Nanobody Design Against a Ribonuclease P Protein

The target is the protein component of ribonuclease P from the Patescibacteria group.

Target sequence: MLPRLYRLKKKSDFNRLLKNGINSRYFNESLSIKFIGRIESQENSRFGFLVAKKYFKKATLRNKIRRKLRELIGQKLSLIKPGNDIVLIAKPGIENKKSIEIDKSLKIILEQAMLFKTQTK

Starting nanobody: DVQLVESGGGVVQPGGSLRLSCVASGYTSDFLSRGWYRQAPGKEREKVAHIYYNGQTLYADSAKGRFTISRDESKNTVYLQMNSLRPEDTAAYYCRAFQADTVRIYWGQGTLVTVSS

A model of the two together, with the target as the first chain:
Amino acid sequence: MLPRLYRLKKKSDFNRLLKNGINSRYFNESLSIKFIGRIESQENSRFGFLVAKKYFKKATLRNKIRRKLRELIGQKLSLIKPGNDIVLIAKPGIENKKSIEIDKSLKIILEQAMLFKTQTK
Amino acid sequence: DVQLVESGGGVVQPGGSLRLSCVASGYTSDFLSRGWYRQAPGKEREKVAHIYYNGQTLYADSAKGRFTISRDESKNTVYLQMNSLRPEDTAAYYCRAFQADTVRIYWGQGTLVTVSS
């Protein structure tokens, strides 16, 4: 479950992120990512989930993919840096992956983007 | 705790080769990725090469065609073979590992590579 406070909701924020955001520099088979930092860095990061109708024809499938990504992000909220707007973009083939495979992909893409909190010790 | 120890740095002429090693110890779970970063004096640390749990590799543009990352799982070691070295490759080279279960990032202390005549 992903609390409402962590959801990227405004269409204008989505569009700005898609236009101006930083892409992942490294390839991932299940997901891609765009993100952009906000000036108020202590505020919670906000997440959007793009599951394109072009690749995923059935609405029930798109909703299943979104729900799975929300659940996996929800499990990691305490580990993720604040102050970013983030969109996760589902790639064709994700619908055939088990949750643990998607979770590995998600961890890798967040790490590549430097979006996990640094260890303080 | 996980420790990463780099070795294989040194002084080499332009066009020369070096092989860096990074041995991991104290581990409790598999790594999702391991790789090499470098930092030249006065510059920001930059990615060089990564190897992921599934064997995929990625290289920075500056490293493509000259550097090869590989691993030996039986020794918990990752290697960086550096060929056709140039003066701009002079930097401290750092090993980095990303541990899946703990979501922790580990760094080695670095090994110095100097390319000069």
């Amino acid at each position: 479950m992903l609390p409402r406070l962590y959801r990227l909701k405004k269409k204008s924020d989505f569009n700005r992120l898609l236009k101006n955001g930083i892409n992942s520099r490294y390839f991932n088979e299940s997901l891609s990512i765009k993100f952009i930092g906000r000036i108020e860095s202590q505020e919670n990061s906000r997440f959007g989930f793009l599951v394109a109708k072009k690749y995923f024809k059935k609405a029930t499938l798109r909703n299943k993919i979104r729900r799975k990504l929300r659940e996996l992000i929800g499990q990691k909220l305490s580990l993720i840096k604040p102050g970013n707007d983030i969109v996760l973009i589902a790639k064709p083939g994700i619908e055939n992956k088990k949750s643990i495979e998607i979770d590995k992909s998600l961890k890798i893409i967040l790490e590549q983007a430097m979006l996990f909190k640094t260890q303080t010790k | 705790d996980v420790q990463l120890v780099e070795s294989g740095g040194g002084v080499v002429q332009p066009g020369g080769s070096l092989r860096l090693s990074c041995v991991a110890s104290g581990y409790t779970s598999d790594f999702l990725s391991r790789g090499w970063y470098r930092q030249a004096p006065g510059k920001e640390r930059e990615k060089v090469a990564h190897i992921y749990y599934n064997g995929q590799t990625l290289y920075a543009d500056s490293a493509k065609g000259r550097f090869t990352i590989s691993r030996d799982e039986s020794k918990n070691t990752v290697y960086l073979q550096m060929n056709s070295l140039r003066p701009e490759d002079t930097a401290a080279y750092y090993c980095r590992a990303f541990q899946a279960d703990t979501v922790r990032i580990y760094w080695g202390q670095g090994t110095l590579v100097t390319v000069s005549s």

All structures and binding effects described here, however plausible, are computed rather than measured. Numbering is sequential along each chain, not by an antibody scheme.

The starting design sits against a target helix bearing K104, K107, I108, E111 and Q112, and against neighbouring loops. Nanobody L32 in CDR1 and Y52 and Y53 in CDR2 cover target I108. In CDR3, R96 forms a salt bridge with target E111, while F98 and V103 rest on target F116. This design is the first lead. Throughout, replaced residues belong to the nanobody, and the partners they touch belong to the target.

Round 1. The replacements are Y52R+F98Y. Y52 packs against target I108 and hydrogen-bonds to Q112, while F98 lies against K107, E111 and F116. The variant is predicted to be a far weaker binder than the current lead. It finds no reliable pose, so neither the added charge nor the added hydroxyl can be singled out.

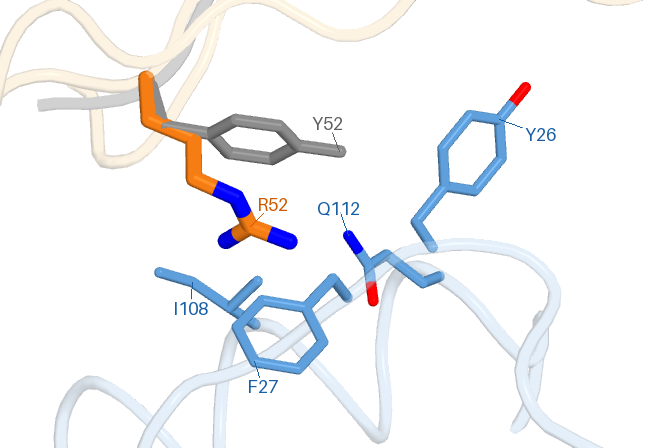
Y52R, overlaid on the earlier design's pose, with the old side chain gray, the new one orange and target Y26, F27, I108 and Q112 blue. Dashes in these pictures mark polar contacts in a single prediction; only those that persist from model to model count as bonds in the text.

Round 2. In L58Q+V103L+I105V, L58 of CDR2 starts against target Y26, V103 against L79 and F116, and I105 of CDR3 with a backbone hydrogen bond to Q119. Together the replacements strengthen predicted binding, and the variant becomes the current lead. Q58 only grazes target R25 and F27, L103 meets K107 and F116, and V105 meets E111. The longer leucine may fill its site better, but its share is not isolated.

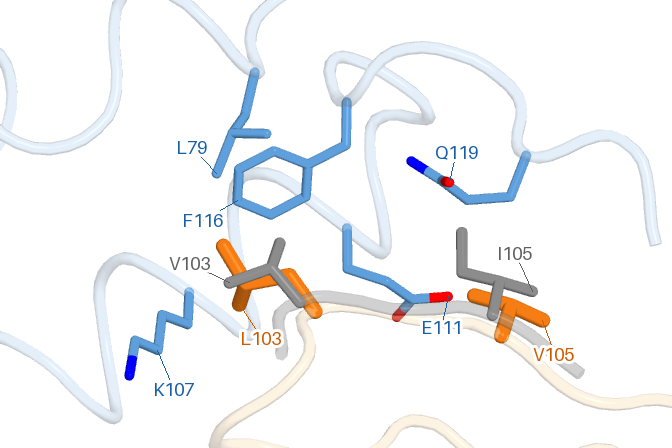
V103L+I105V, with target L79, K107, E111, F116 and Q119.

Round 3. R96K+F98L+V105F alters three residues that touch target E111, R96 through its salt bridge. Modelled binding deteriorates sharply. K96 hardly reaches E111, L98 loses K107 and F116, and F105 contacts Q119 instead. Lysine keeps the charge but lacks arginine's reach and forked tip, which may explain part of the loss.

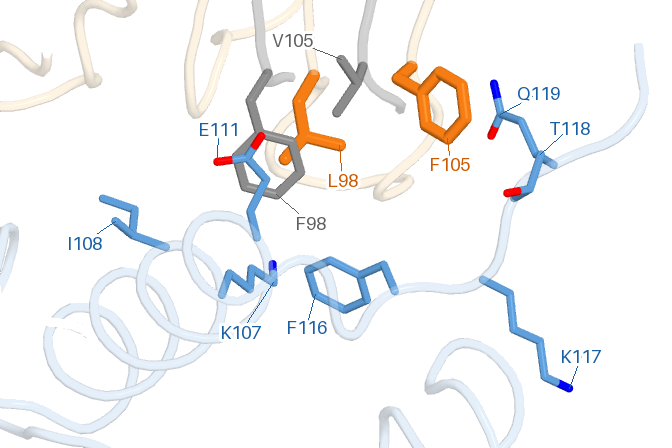
F98L+V105F, with target K107, E111, F116 and Q119.

Round 4. F98W+L103W enlarges two residues that both rest on target K107 and F116. The current lead is expected to remain much the better binder. The tryptophans keep those partners and W103 adds L79, but the pose shifts. Two bulky rings may be more than this patch accommodates.

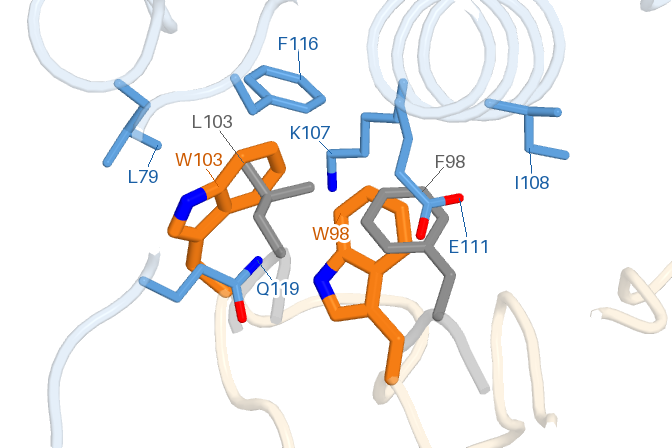
F98W+L103W, with target L79, K107, E111 and F116.

Round 5. Y52S+Y53D removes two CDR2 rings that cover target I108, with Y52 also touching Y26, and Y53 touching K104 and hydrogen-bonding to E101. The result is a far weaker binder in the model, with no dependable pose. Small polar groups probably cover the isoleucine poorly, and an aspartate near target E101 could be repelled.

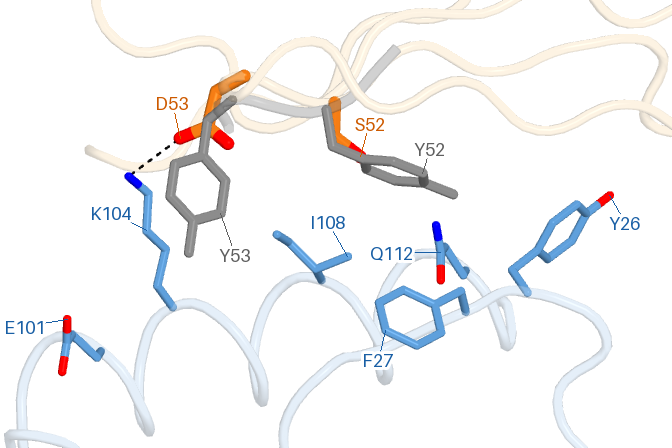
Y52S+Y53D, with target Y26, E101, K104 and I108.

Round 6. In Y52W+N54R, the tyrosine rests on target Y26 and I108, while N54 of CDR2 has no steady partner. The pair weakens predicted binding. W52 adds target F27 and Q112, and R54 forms salt bridges with E29 and E101 but also approaches K97. Repulsion from that lysine may offset the gains, though the contacts do not settle the cause.

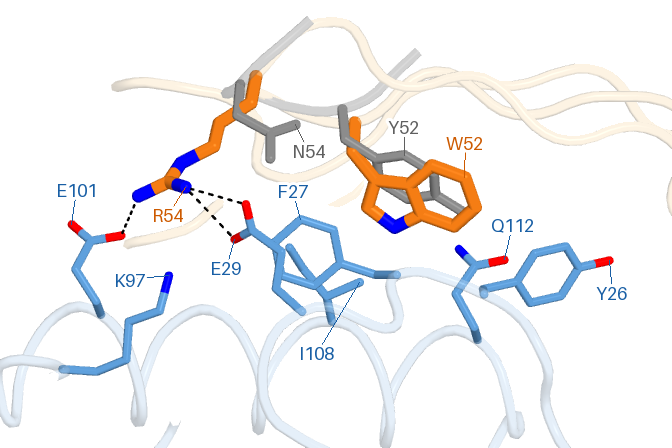
Y52W+N54R, with target Y26, F27, E29, K97, E101 and I108.

Round 7. Q56D+F98L+R104L replaces F98, on target K107, E111 and F116, and two peripheral residues: Q56 of CDR2 brushes Y26 and F27, and R104 of CDR3 brushes Q119 and K121. Computed binding declines. The pose shifts, D56 stays peripheral and L104 settles on target Q119. As in round 3, L98 keeps only E111, so lost coverage may contribute.

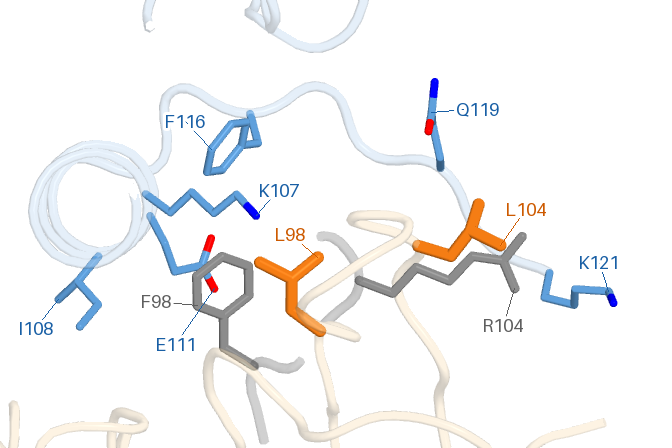
F98L+R104L, with target K107, E111, F116, Q119 and K121.

Round 8. F98R alone exchanges the ring lying against target K107, E111 and F116 for a long, positive side chain. The variant is predicted to outperform the current lead and takes its place. R98 still packs against E111 and F116, and adds a salt bridge to E111 and a hydrogen bond to the K117 backbone. The pose shifts, bringing nanobody L32 and S33 onto E111. Arginine likely suits this site because its stem packs while its tip satisfies polar partners.

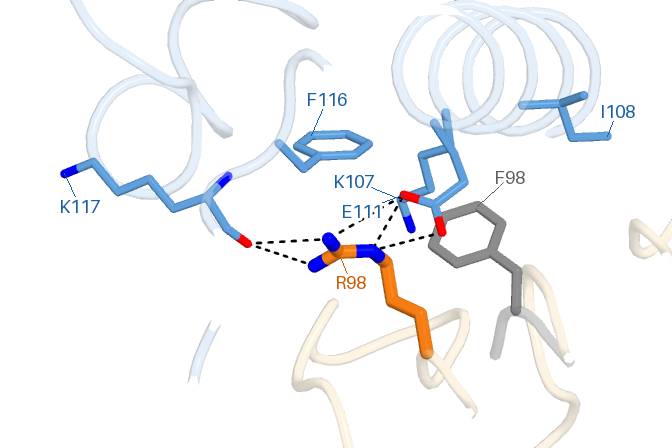
F98R, with target K107, E111, F116 and K117.

Round 9. In Y52F+R104V, Y52 now lies against target E111 and Q112, and R104 just reaches Q119. The variant is predicted to be comparable to the current lead, which stays. F52 keeps both partners and V104 touches target T120 and K121. The tyrosine hydroxyl appears dispensable in this pose.

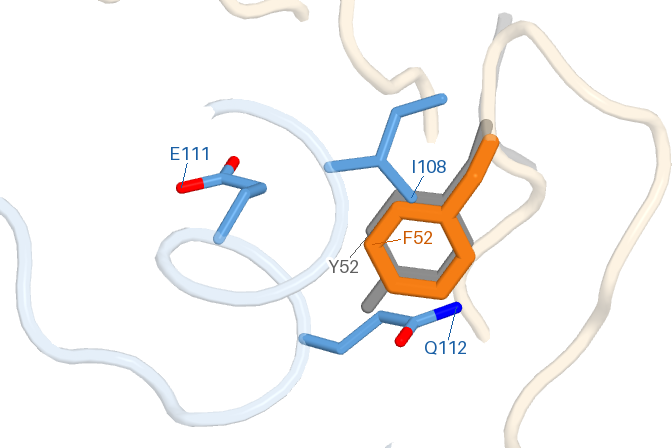
Y52F, with target I108, E111 and Q112.

Round 10. Y52F+R98V replaces the same tyrosine and the arginine linking target E111, F116 and K117. This makes modelled binding much weaker. F52 again holds its contacts, but V98 scarcely touches E111. Since Y52F was tolerated in round 9, the short, uncharged valine is the likely cause.

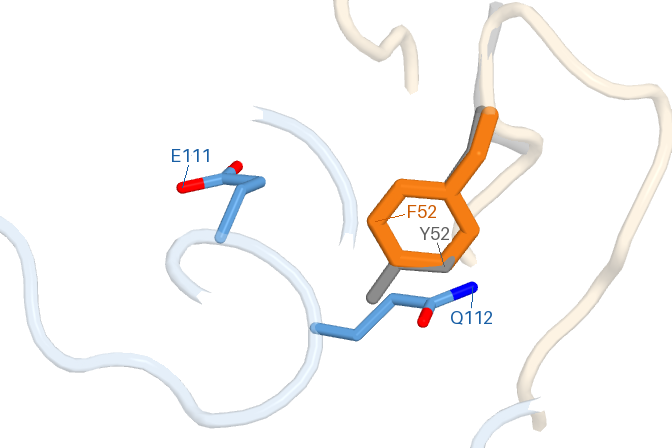
Y52F, with target E111 and Q112.

Round 11. R104V alone replaces the arginine that skims target Q119. Predicted binding is essentially unchanged, and the current lead stays. V104 rests on target T120, suggesting that this edge position has little need of a charge.

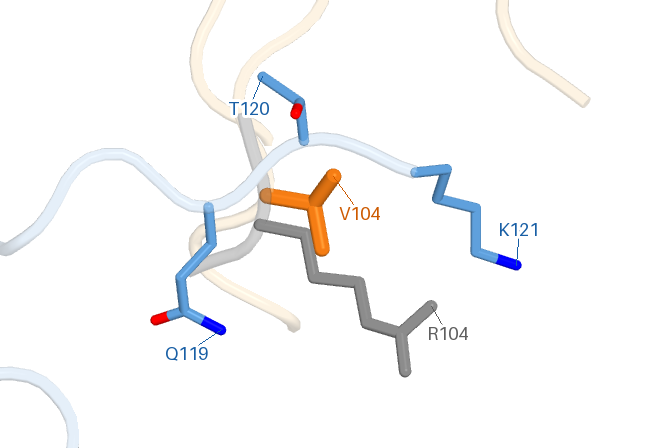
R104V, with target Q119, T120 and K121.

Round 12. R98L+A100L replaces the arginine paired with target E111 and a CDR3 alanine whose backbone hydrogen-bonds to K107. The current lead is expected to remain the better binder. L100 keeps that bond and adds packing against target K104, but L98 retains only nonpolar contact with E111. Losing the arginine's polar bonds probably dominates.

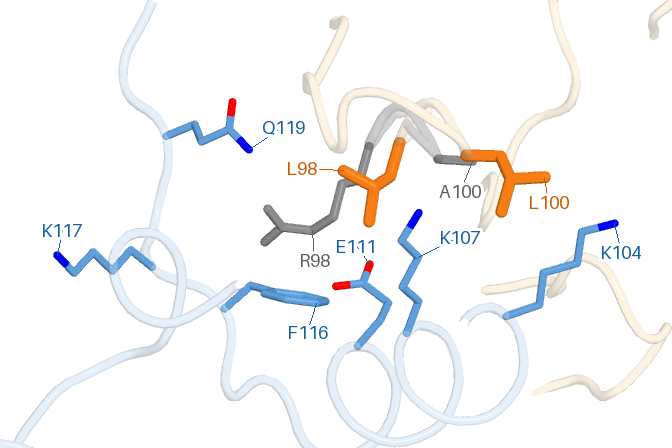
R98L+A100L, with target K104, K107, E111, F116 and K117.

Round 13. In A100L+R104V, A100 has its backbone bond to target K107 and R104 its faint contact with Q119. The variant is predicted to be a stronger binder and becomes the current lead. L100 keeps the bond, V104 only skims the target's tail, and nanobody V105 gains a backbone-to-backbone hydrogen bond with Q119. R104V alone was neutral, which points to the leucine or the combination, perhaps through a better-seated CDR3.

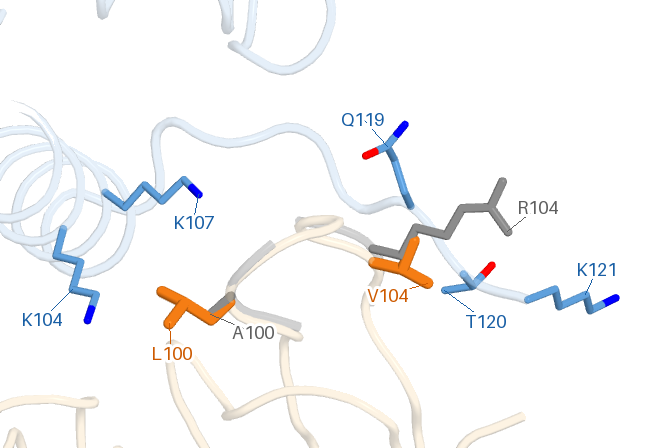
A100L+R104V, with target K104, K107, Q119, T120 and K121.

Round 14. Y52D+R98T replaces the ring on target E111 and Q112 and the arginine spanning E111, F116 and K117. Computed binding falls steeply. D52 touches target I108 and hydrogen-bonds to Q112, while T98 hydrogen-bonds to E111 but loses F116 and K117. These short side chains seem unable to replace the ring and the salt bridge.

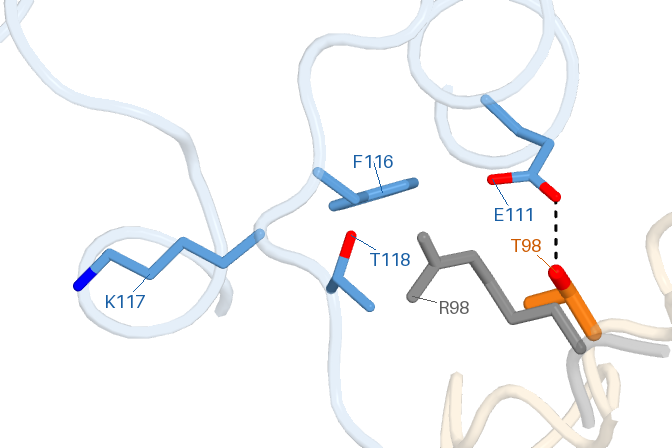
R98T, with target E111, F116, K117 and T118.

Round 15. L100E puts an acid where the leucine's backbone bonds to target K107. The current lead is predicted to bind far better, and the variant has no trustworthy pose. Nearby target K104 and K107 might seem to invite a negative charge, and the contacts do not explain the result.

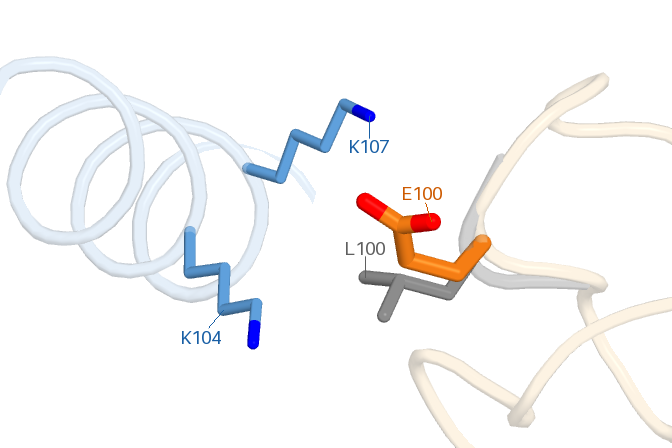
L100E, overlaid on the earlier design's pose, with target K104 and K107.

Round 16. Q58L+R98F+L103V restores three starting residues, replacing Q58 on target Q112, R98 on E111, F116 and K117, and L103 on L79, K107 and F116. The variant is a much weaker binder in the model. L58 moves to target R25 and Y26, and V103 keeps the leucine's partners. F98 packs but makes no polar bonds, and nanobody L32 and S33 leave E111. Undoing round 8 likely accounts for part of the drop.

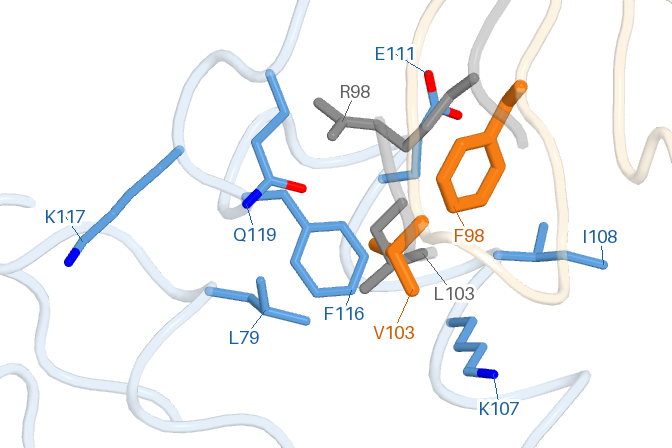
R98F+L103V, with target L79, K107, E111, F116 and K117.

Round 17. R96N+L100N replaces the arginine salt-bridged to target E111 and the leucine backbone-bonded to K107. The pair greatly weakens predicted binding. N100 gains a further hydrogen bond to K107, but N96 has no stable partner. As in round 3, losing the salt bridge at position 96 is a plausible cause, though it is never tested alone.

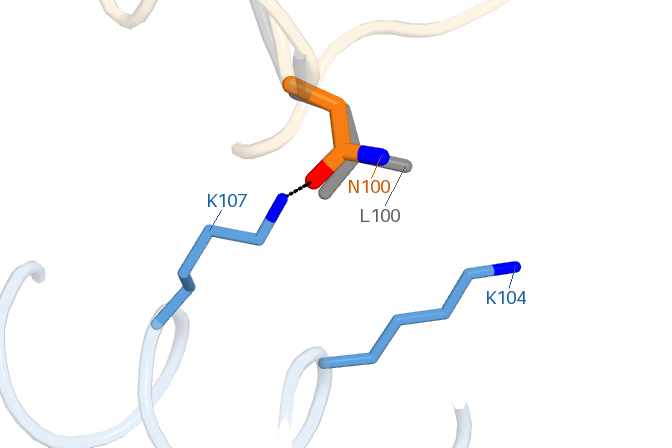
L100N, with target K104 and K107.

Round 18. Y52F+R98H replaces the tyrosine on target E111 and Q112 and the arginine bridging to E111 and K117. Modelled binding deteriorates. F52 keeps its partners, and H98 packs against E111 and F116 and hydrogen-bonds to E111. However, the salt bridge, the K117 bond and nanobody V105's bond to Q119 disappear. Histidine, shorter and mostly neutral, appears only a partial substitute.

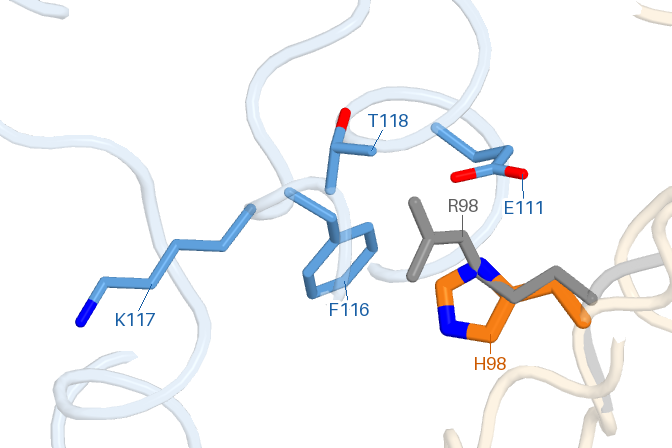
R98H, with target E111, F116, K117 and T118.

The best design overall comes from round 13 and carries L58Q+F98R+A100L+V103L+R104V+I105V. It is predicted to bind far better than the start, with a confidently modelled interface.

Final nanobody: DVQLVESGGGVVQPGGSLRLSCVASGYTSDFLSRGWYRQAPGKEREKVAHIYYNGQTQYADSAKGRFTISRDESKNTVYLQMNSLRPEDTAAYYCRARQLDTLVVYWGQGTLVTVSS

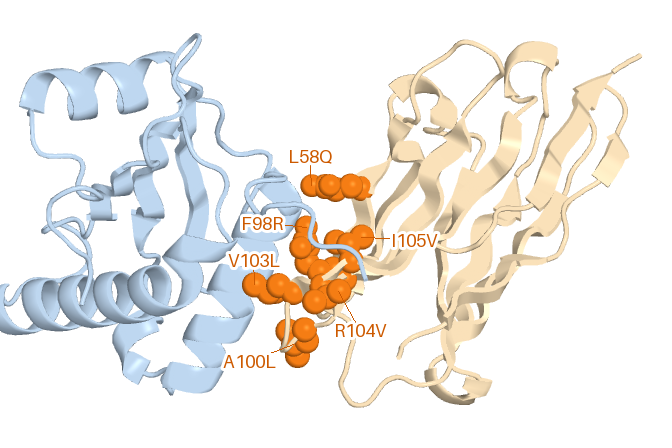
The final complex, with the target pale blue, the nanobody pale orange and side chains that differ from the start as orange spheres.

The predictions favor a binder centred on target E111, with arginines at positions 96 and 98 forming salt bridges and S33 adding a hydrogen bond. Position 98 has the clearest support, since arginine there also reaches target F116 and the K117 backbone. Around this centre, they favor nonpolar cover: L32 and Y53 on target I108, tyrosine or phenylalanine at 52 on E111 and Q112, and L103 on L79, K107 and F116. Leucine is the favored residue at 100, and the backbones of 100 and 105 hold target K107 and Q119. Position 104 accepts arginine or valine.

The predictions disfavor shorter or uncharged substitutes for the arginines at 96 and 98, and glutamate at 100. They also weigh against paired tryptophans at 98 and 103 and small polar residues in place of the CDR2 rings, although these appear only in combinations.